Side-chain changes in a nanobody against a carrot S-protein homolog

The target is an S-protein homolog from Daucus carota subsp. sativus: MASFINHCLPTFLIFFIMFPSSFHSYPILINLTNDTKENLRFSCKSSTHKDLAAQTLLPDDFITWNGDINVPGENEIWLCLLNTTPGNLKGLFALFDAKRDQPRCGPNECFWSARHDGIYLYLKQGMTLQFRWQNWQN

The starting nanobody, numbered sequentially rather than by an antibody scheme, is: DVQLQASGGGSVQAGGSLRLSCVASQNIFSKGAAGWYRQVPGSQRERVALIGGRYISYAGSVEGRFTISRDNAKNSIYLQMNNLKPEDSAVYYCRATLGRSYWGQGTQVTVSS

This is the structural model for those sequences.
């Protein structure tokens, strides 16, 4: 009885069976914009052993890179060490956490703005403060 | 490798309008972040506008007068510049990033009083 139904659908099932069941990572755009009016030095490492080597963003400059989502058994996190010159505002921030950020900053992009009072993320309601500089003083 | 070509600059009187265009040789604007910068000789480049997928921001000096837009079918971004002022005179550059930066050649905008 079940064999007749399978014969009626062999092409469709063969296509699905012939494609290996595999996981697809999707790149998500991560952006860091320097809105601090100072030089912003940063370096980042991912939990998946990728690096952004130390670089300096001049005022108004921005950089983009890719994070991965939907990697089975992995939650990619990008930890970034940031500091400004000459103001010496600094901190170590997770500028990407796939589980935290995929549902909130967008299906394909997380846009961060480093500002004089902290680090902002573009969410549905607009740019929203996520982190204070770790040495911030009012 | 991606090439960007900016165009649409020119001379106008104060209060006038111009529309800048930037065409990419590949489909990069739908995948990355892009922007318009301007530079007066002897000064640092200033970011005028930034566009991501849904995110847009402007420099305070141009907000309300300038509009950035994207047309993915034409691999292009645009800067509509209205109510131009002499202080808007500069060389304008388009930029795109995805991993690395790509810069267009400049296009001169001159606003006479």
């Amino acid at each position: 009885m079940a064999s007749f139904i399978n014969h009626c659908l062999p092409t469709f099932l063969i296509f699905f069976i012939m494609f290996p069941s595999s996981f697809h990572s999707y790149p998500i755009l991560i952006n860091l914009t320097n809105d601090t009016k100072e030089n912003l030095r940063f370096s980042c490492k991912s939990s998946t052993h990728k690096d952004l080597a130390a670089q300096t963003l001049l005022p108004d400059d921005f950089i983009t890179w890719n994070g991965d989502i939907n990697v089975p058994g992995e939650n990619e996190i990008w930890l970034c060490l940031l500091n400004t010159t000459p103001g010496n505002l600094k901190g170590l921030f997770a500028l990407f956490d796939a589980k935290r950020d995929q549902p909130r900053c967008g299906p394909n992009e997380c846009f961060w703005s480093a500002r004089h009072d902290g680090i902002y993320l573009y969410l549905k309601q607009g740019m929203t403060l996520q982190f204070r500089w770790q040495n911030w003083q009012n | 490798d991606v090439q960007l070509q900016a165009s649409g600059g020119g001379s106008v009187q104060a209060g006038g309008s111009l529309r800048l265009s930037c065409v990419a040789s590949q489909n990069i604007f739908s995948k990355g972040a892009a922007g318009w910068y301007r530079q007066v000789p002897g000064s640092q480049r200033e970011r005028v506008a930034l566009i991501g997928g849904r995110y847009i921001s402007y420099a305070g000096s141009v907000e309300g007068r300038f509009t950035i837009s994207r047309d993915n079918a034409k691999n292009s971004i645009y800067l509509q510049m209205n109510n131009l002022k002499p202080e808007d005179s500069a060389v304008y550059y388009c930029r795109a990033t995805l991993g690395r930066s790509y810069w267009g050649q400049g296009t001169q905008v001159t606003v006479s009083s």

All structures and effects on binding described here are computed predictions, not measurements.

1. Leucine in place of Lys31, in the binder's CDR1, is predicted to impair binding. Lysine only grazes target Leu29, and leucine is similarly peripheral, brushing Leu29 and Asn66. Elsewhere, binder Arg47 loses a hydrogen bond and Thr97 gains one, so the contacts offer no clear explanation. The starting design remains the baseline.

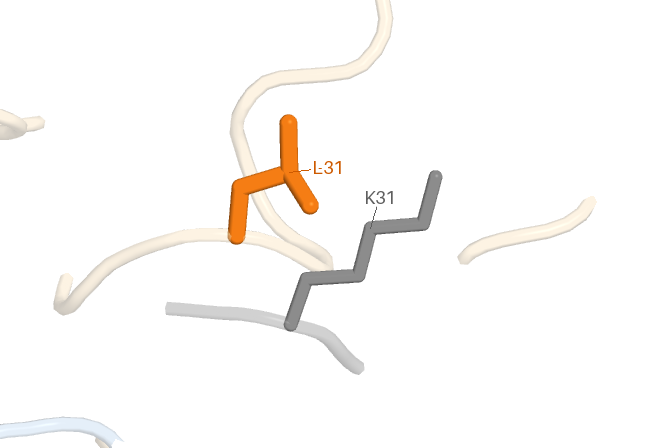
Leucine in place of Lys31, with the old side chain gray and the new orange; target residues, blue in other close-ups, are too distant to appear. Dashes in these pictures mark polar contacts in a single prediction; the text counts only contacts that most of the models share.

2. Glutamate in place of Arg54, in CDR2, is predicted to destabilize the complex severely. The backbone hydrogen bond to target Glu109 survives, and packing shifts from target Tyr122 to Pro107. The new carboxylate, however, lies near that of Glu109, making repulsion the likely cause.

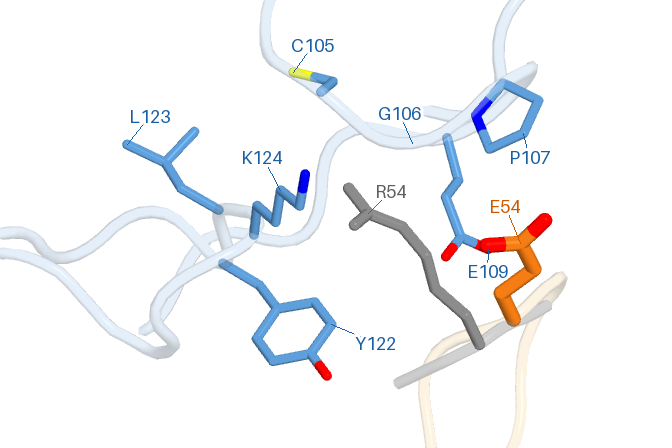
Glutamate in place of Arg54, with target Pro107, Glu109 and Tyr122.

3. With histidine in place of Arg54, predicted binding improves. Histidine also exchanges target Tyr122 for Pro107 and keeps the backbone bond, but it rests against Glu109 without bringing a negative charge. A largely neutral ring seems to suit this site. Binder Ala33 also gains contact with target Thr64, and this design becomes the baseline.

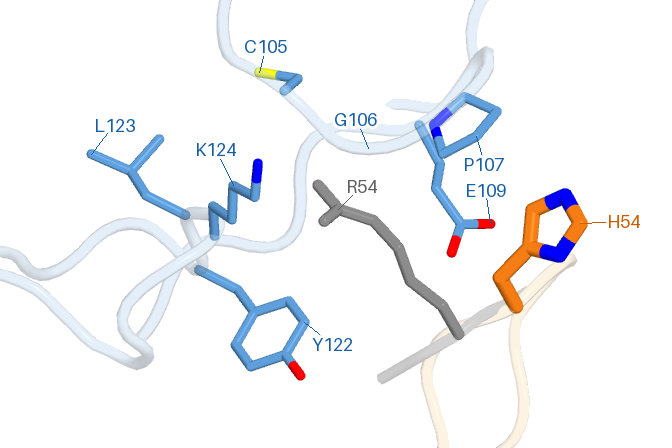
Histidine in place of Arg54, with target Pro107, Glu109 and Tyr122.

4. Serine in place of Ala33 in CDR1, together with asparagine in place of Gly53 in CDR2, is predicted to impair binding greatly. Serine gains hydrogen bonds to target Asn31 and Thr64 but loses Phe111, while asparagine adds contacts with target Leu29, Asn108 and Glu109. Binder Arg47 loses a salt bridge to target Asp60. The new polar bonds may not repay these losses, though neither change can be blamed alone.

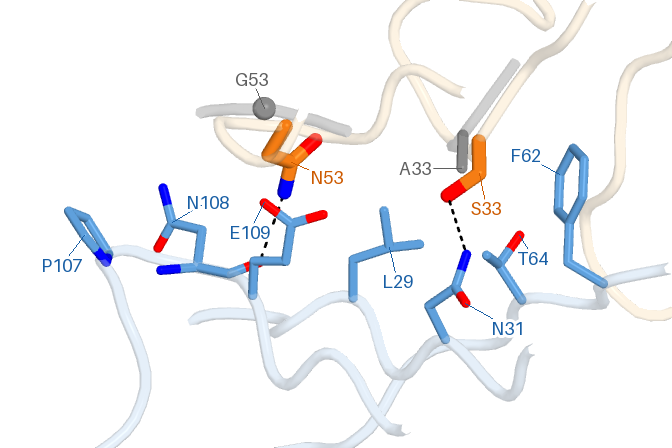
Serine in place of Ala33 and asparagine in place of Gly53, with target Leu29, Asn31, Thr64 and Asn108.

5. Valine in place of Ala33 strongly destabilizes the modelled complex. It keeps alanine's contacts with target Phe62, Thr64 and Phe111 and adds Asn31. However, binder Tyr37 and Arg47 lose their packing against Phe62, and Thr97 loses a hydrogen bond to Thr64. The branched side chain probably wedges a close-fitting interface apart.

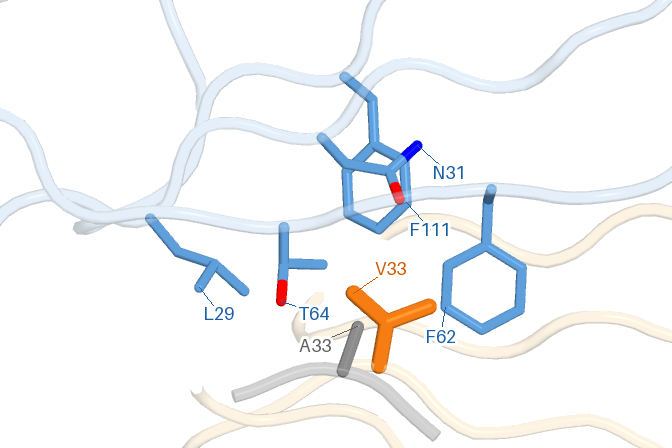
Valine in place of Ala33, among target Asn31, Phe62, Thr64 and Phe111.

6. Asparagine in place of Gly99, in CDR3, leaves predicted binding essentially unchanged and is not kept. Both residues form a backbone-to-backbone hydrogen bond with target Thr64, and the amide adds no contact.

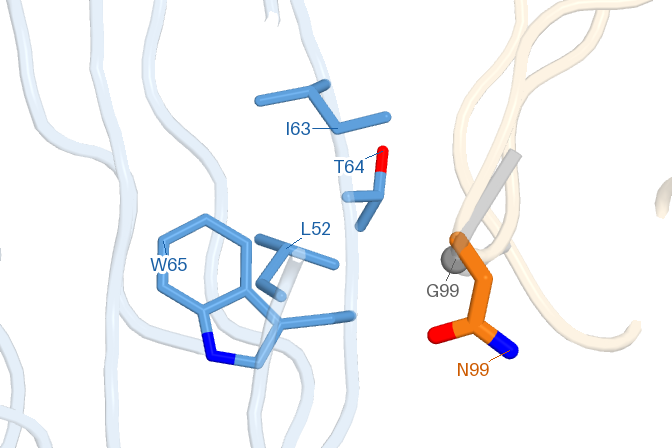
Asparagine in place of Gly99, near target Thr64 and Trp65.

7. This round combines threonine in place of Gly52 in CDR2 with arginine in place of Leu98 in CDR3, and is predicted to impair binding severely. In the baseline, glycine lies just within reach of target Glu109 and Phe111, and leucine rests on target Trp65. The variant cannot be placed reliably, so crowding at 52 and lost nonpolar packing at 98 are only possibilities.

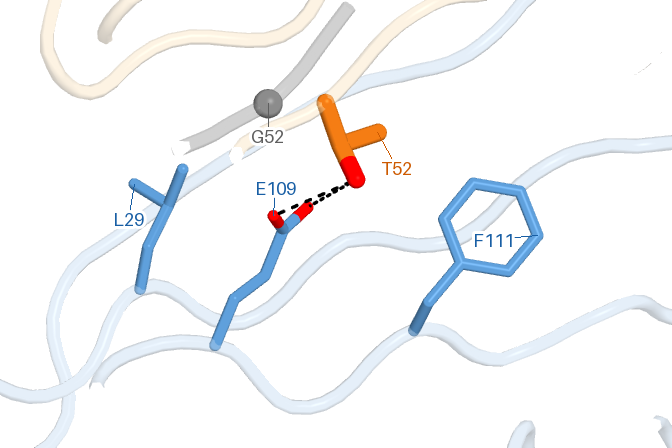
Threonine in place of Gly52, with target Leu29, Glu109 and Phe111.

8. Glutamate in place of Gly52 is predicted to destabilize the complex greatly. No dependable binding geometry emerges. Glycine's small size may matter beside target Phe111, and an acid could also repel target Glu109.

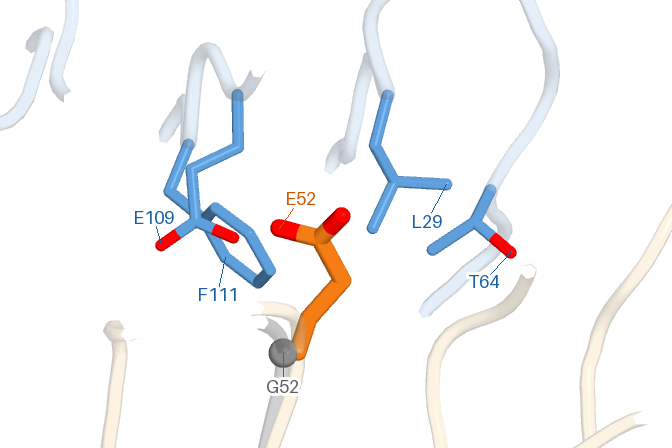
Glutamate in place of Gly52, overlaid on the baseline pose beside target Glu109 and Phe111.

9. Valine in place of Gly99 makes little difference to predicted binding. It retains the backbone bond to target Thr64 and reaches Trp65, but binder Arg47 and Thr97 each lose a contact, perhaps cancelling the gain. The baseline keeps glycine.

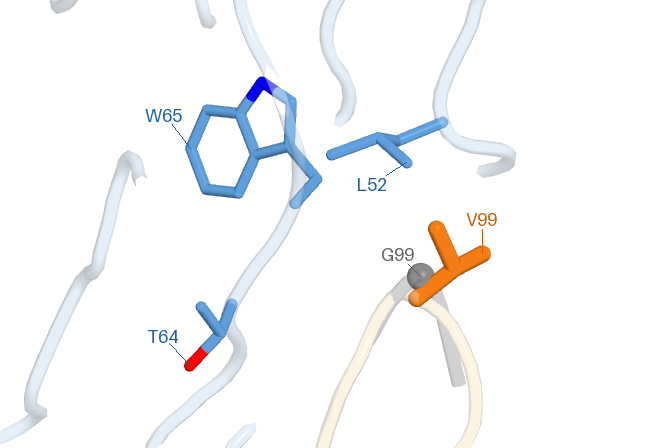
Valine in place of Gly99, near target Thr64 and Trp65.

10. Leucine in place of Ala33 and isoleucine in place of Leu98 together impair predicted binding sharply. The model gives no trustworthy arrangement, leaving the fate of their packing against target Phe62 and Trp65 unknown. Crowding at 33 would agree with round 5, but isoleucine may also contribute.

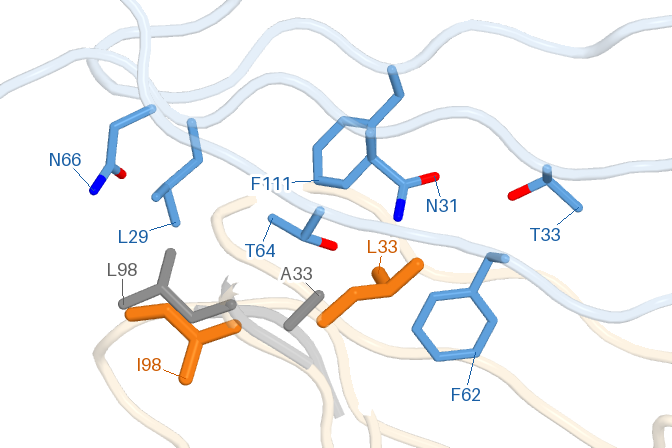
Leucine in place of Ala33 and isoleucine in place of Leu98, with target Phe62, Thr64 and Phe111.

11. Aspartate in place of Tyr55 in CDR2, with valine in place of Gly99, is predicted to destabilize the complex severely. Tyrosine lies against target Phe111, Tyr122 and Met127, whereas the variant has no reliable placement. Since valine alone is tolerated, the likelier cause is a short acid facing this nonpolar patch.

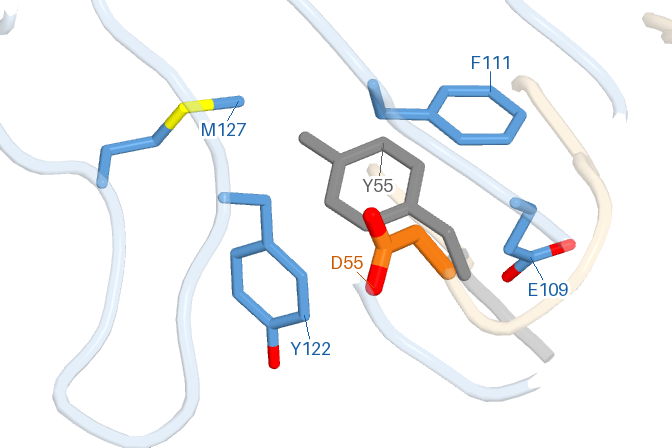
Aspartate in place of Tyr55, overlaid on the baseline pose beside target Phe111, Tyr122 and Met127.

12. With arginine in place of Lys31 and alanine in place of Tyr55, predicted binding is greatly impaired. Arginine, like lysine, only skims target Leu29 and Asn66. Alanine keeps the backbone bond to target Glu109 and touches Phe111 and Tyr122, but no longer reaches Met127. Loss of the large ring is the more plausible cause, although it is not tested separately here.

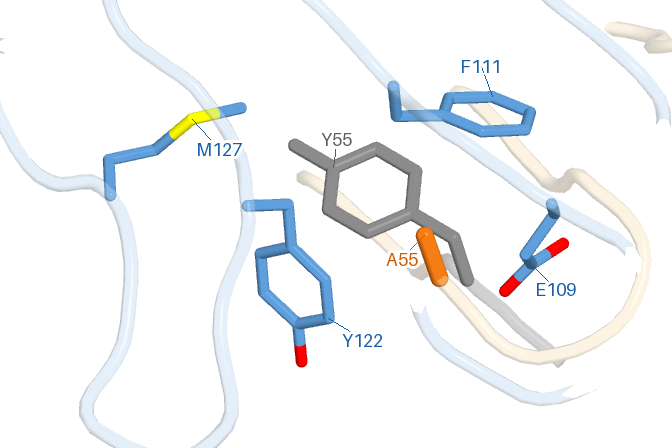
Alanine in place of Tyr55, with target Phe111, Tyr122 and Met127.

13. Tyrosine in place of Gly53 is predicted to stabilize the complex. The backbone bond to target Glu109 persists, and the ring adds packing against Leu29, Asn108 and Glu109, apparently covering surface that glycine leaves unused. Asparagine reaches the same residues in round 4, but its effect there is confounded by the change at 33. Tyr53 joins His54 in the baseline.

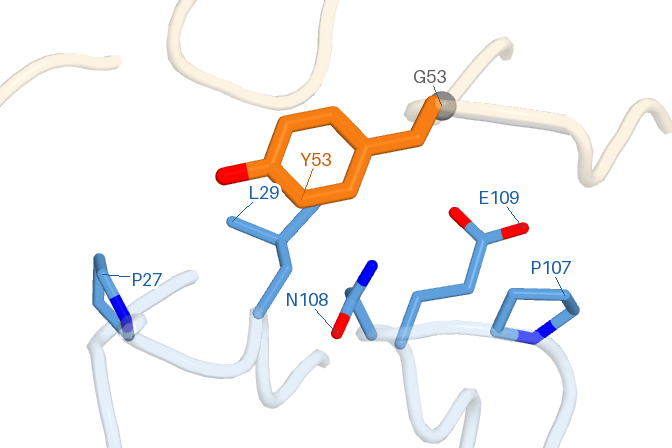
Tyrosine in place of Gly53, with target Leu29, Asn108 and Glu109.

14. Glycine in place of Tyr55 is predicted to impair binding severely. The variant's position on the target is uncertain, but glycine has no side chain to cover target Phe111, Tyr122 and Met127, and it may also loosen the loop. This single change supports the importance of the ring inferred from rounds 11 and 12.

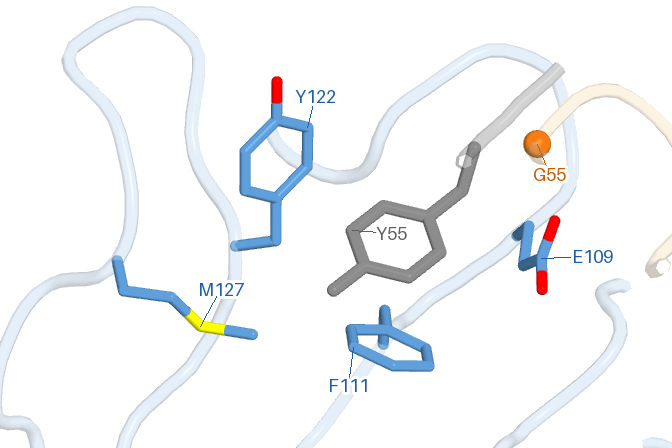
Glycine in place of Tyr55, with target Phe111, Tyr122 and Met127.

15. Serine in place of Thr97 and threonine in place of Gly99, both in CDR3, are predicted to improve binding. Serine preserves the packing against target Phe62. In the current baseline Gly99 has no consistent contact, whereas Thr99 restores the backbone bond to target Thr64, which binder Leu98 now also touches. The loop may be better seated, though the credit cannot be divided. Both changes are carried forward.

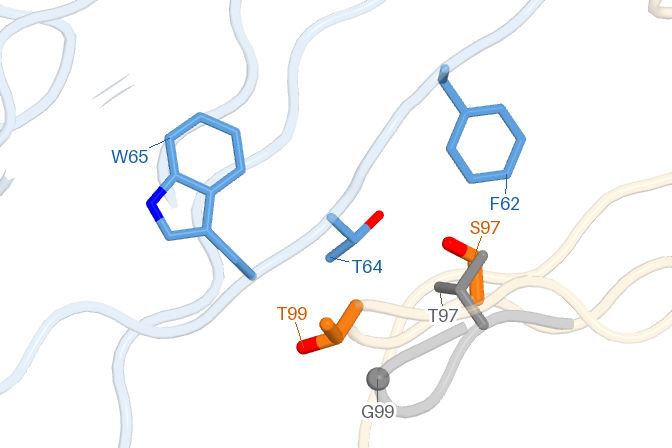
Serine in place of Thr97 and threonine in place of Gly99, with target Phe62, Thr64 and Trp65.

16. Isoleucine in place of Thr99 has no appreciable effect on predicted stability. It keeps the backbone bond to target Thr64 and adds packing against Trp65, which, as with valine, brings no evident benefit. Threonine stays.

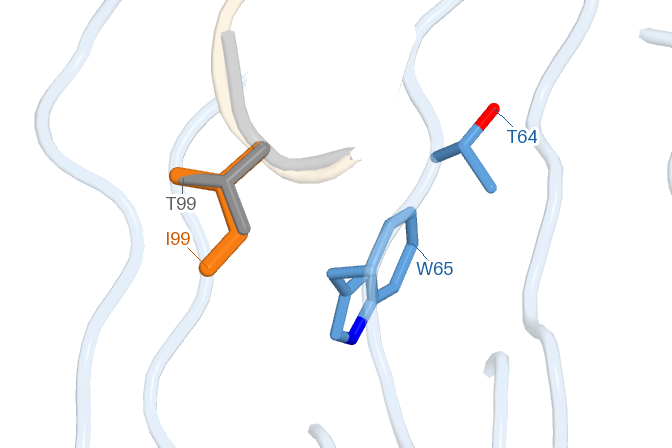
Isoleucine in place of Thr99, beside target Thr64 and Trp65.

17. With methionine in place of Leu98, predicted binding is about the same. Leucine lies against target Thr64 and Trp65, while methionine merely brushes Thr64 and Asn66. Added packing between binder His54 and target Glu109 may compensate. The baseline is retained.

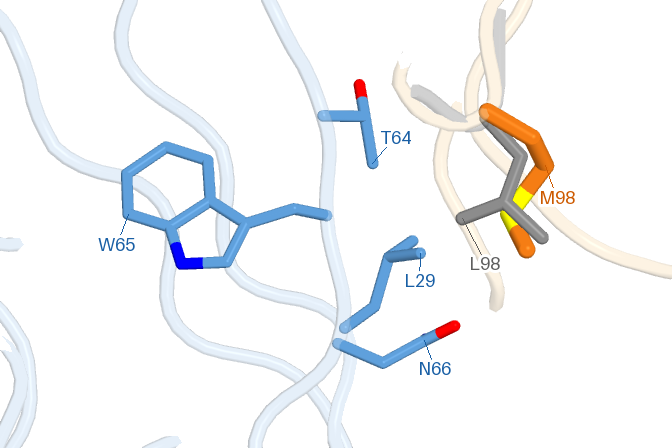
Methionine in place of Leu98, near target Thr64, Trp65 and Asn66.

The best design comes from round 15 and carries Tyr53, His54, Ser97 and Thr99. Its interface is confidently modelled, and it is predicted to bind far better than the starting nanobody: DVQLQASGGGSVQAGGSLRLSCVASQNIFSKGAAGWYRQVPGSQRERVALIGYHYISYAGSVEGRFTISRDNAKNSIYLQMNNLKPEDSAVYYCRASLTRSYWGQGTQVTVSS

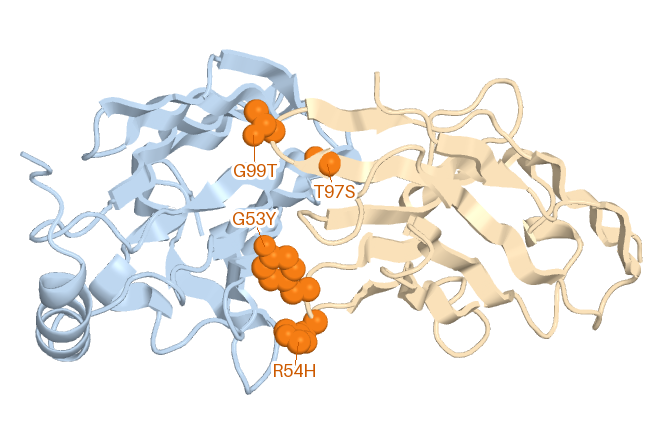
The final complex, with the target pale blue, the binder pale orange and the side chains that differ from the start as orange spheres.

The predictions favor a binder that covers target Phe62 and Phe111 while hydrogen bonding to the neighboring strand residues. Binder Ala33, Tyr37, Leu50, Arg95 and Ser97 surround Phe62, and Arg47 and Arg95 form salt bridges with target Asp35 and Asp61, respectively. Positions 37, 47, 50 and 95 are never varied, so the case for keeping them rests on contacts alone.

In CDR2, the favored pattern is glycine at 52, tyrosine at 53 against target Leu29, histidine at 54 beside target Pro107, and a large aromatic side chain at 55 across target Phe111, Tyr122 and Met127. The backbone of residues 53 to 55 bonds to target Glu109. In CDR3, Ser97 and Thr99 are favored as a pair, although 99 accepts several side chains that preserve its backbone bond to target Thr64, and 98 accepts leucine or methionine. The predictions argue against enlarging Ala33 or Gly52, shrinking Tyr55, putting leucine at 31, or bringing acidic side chains near target Glu109.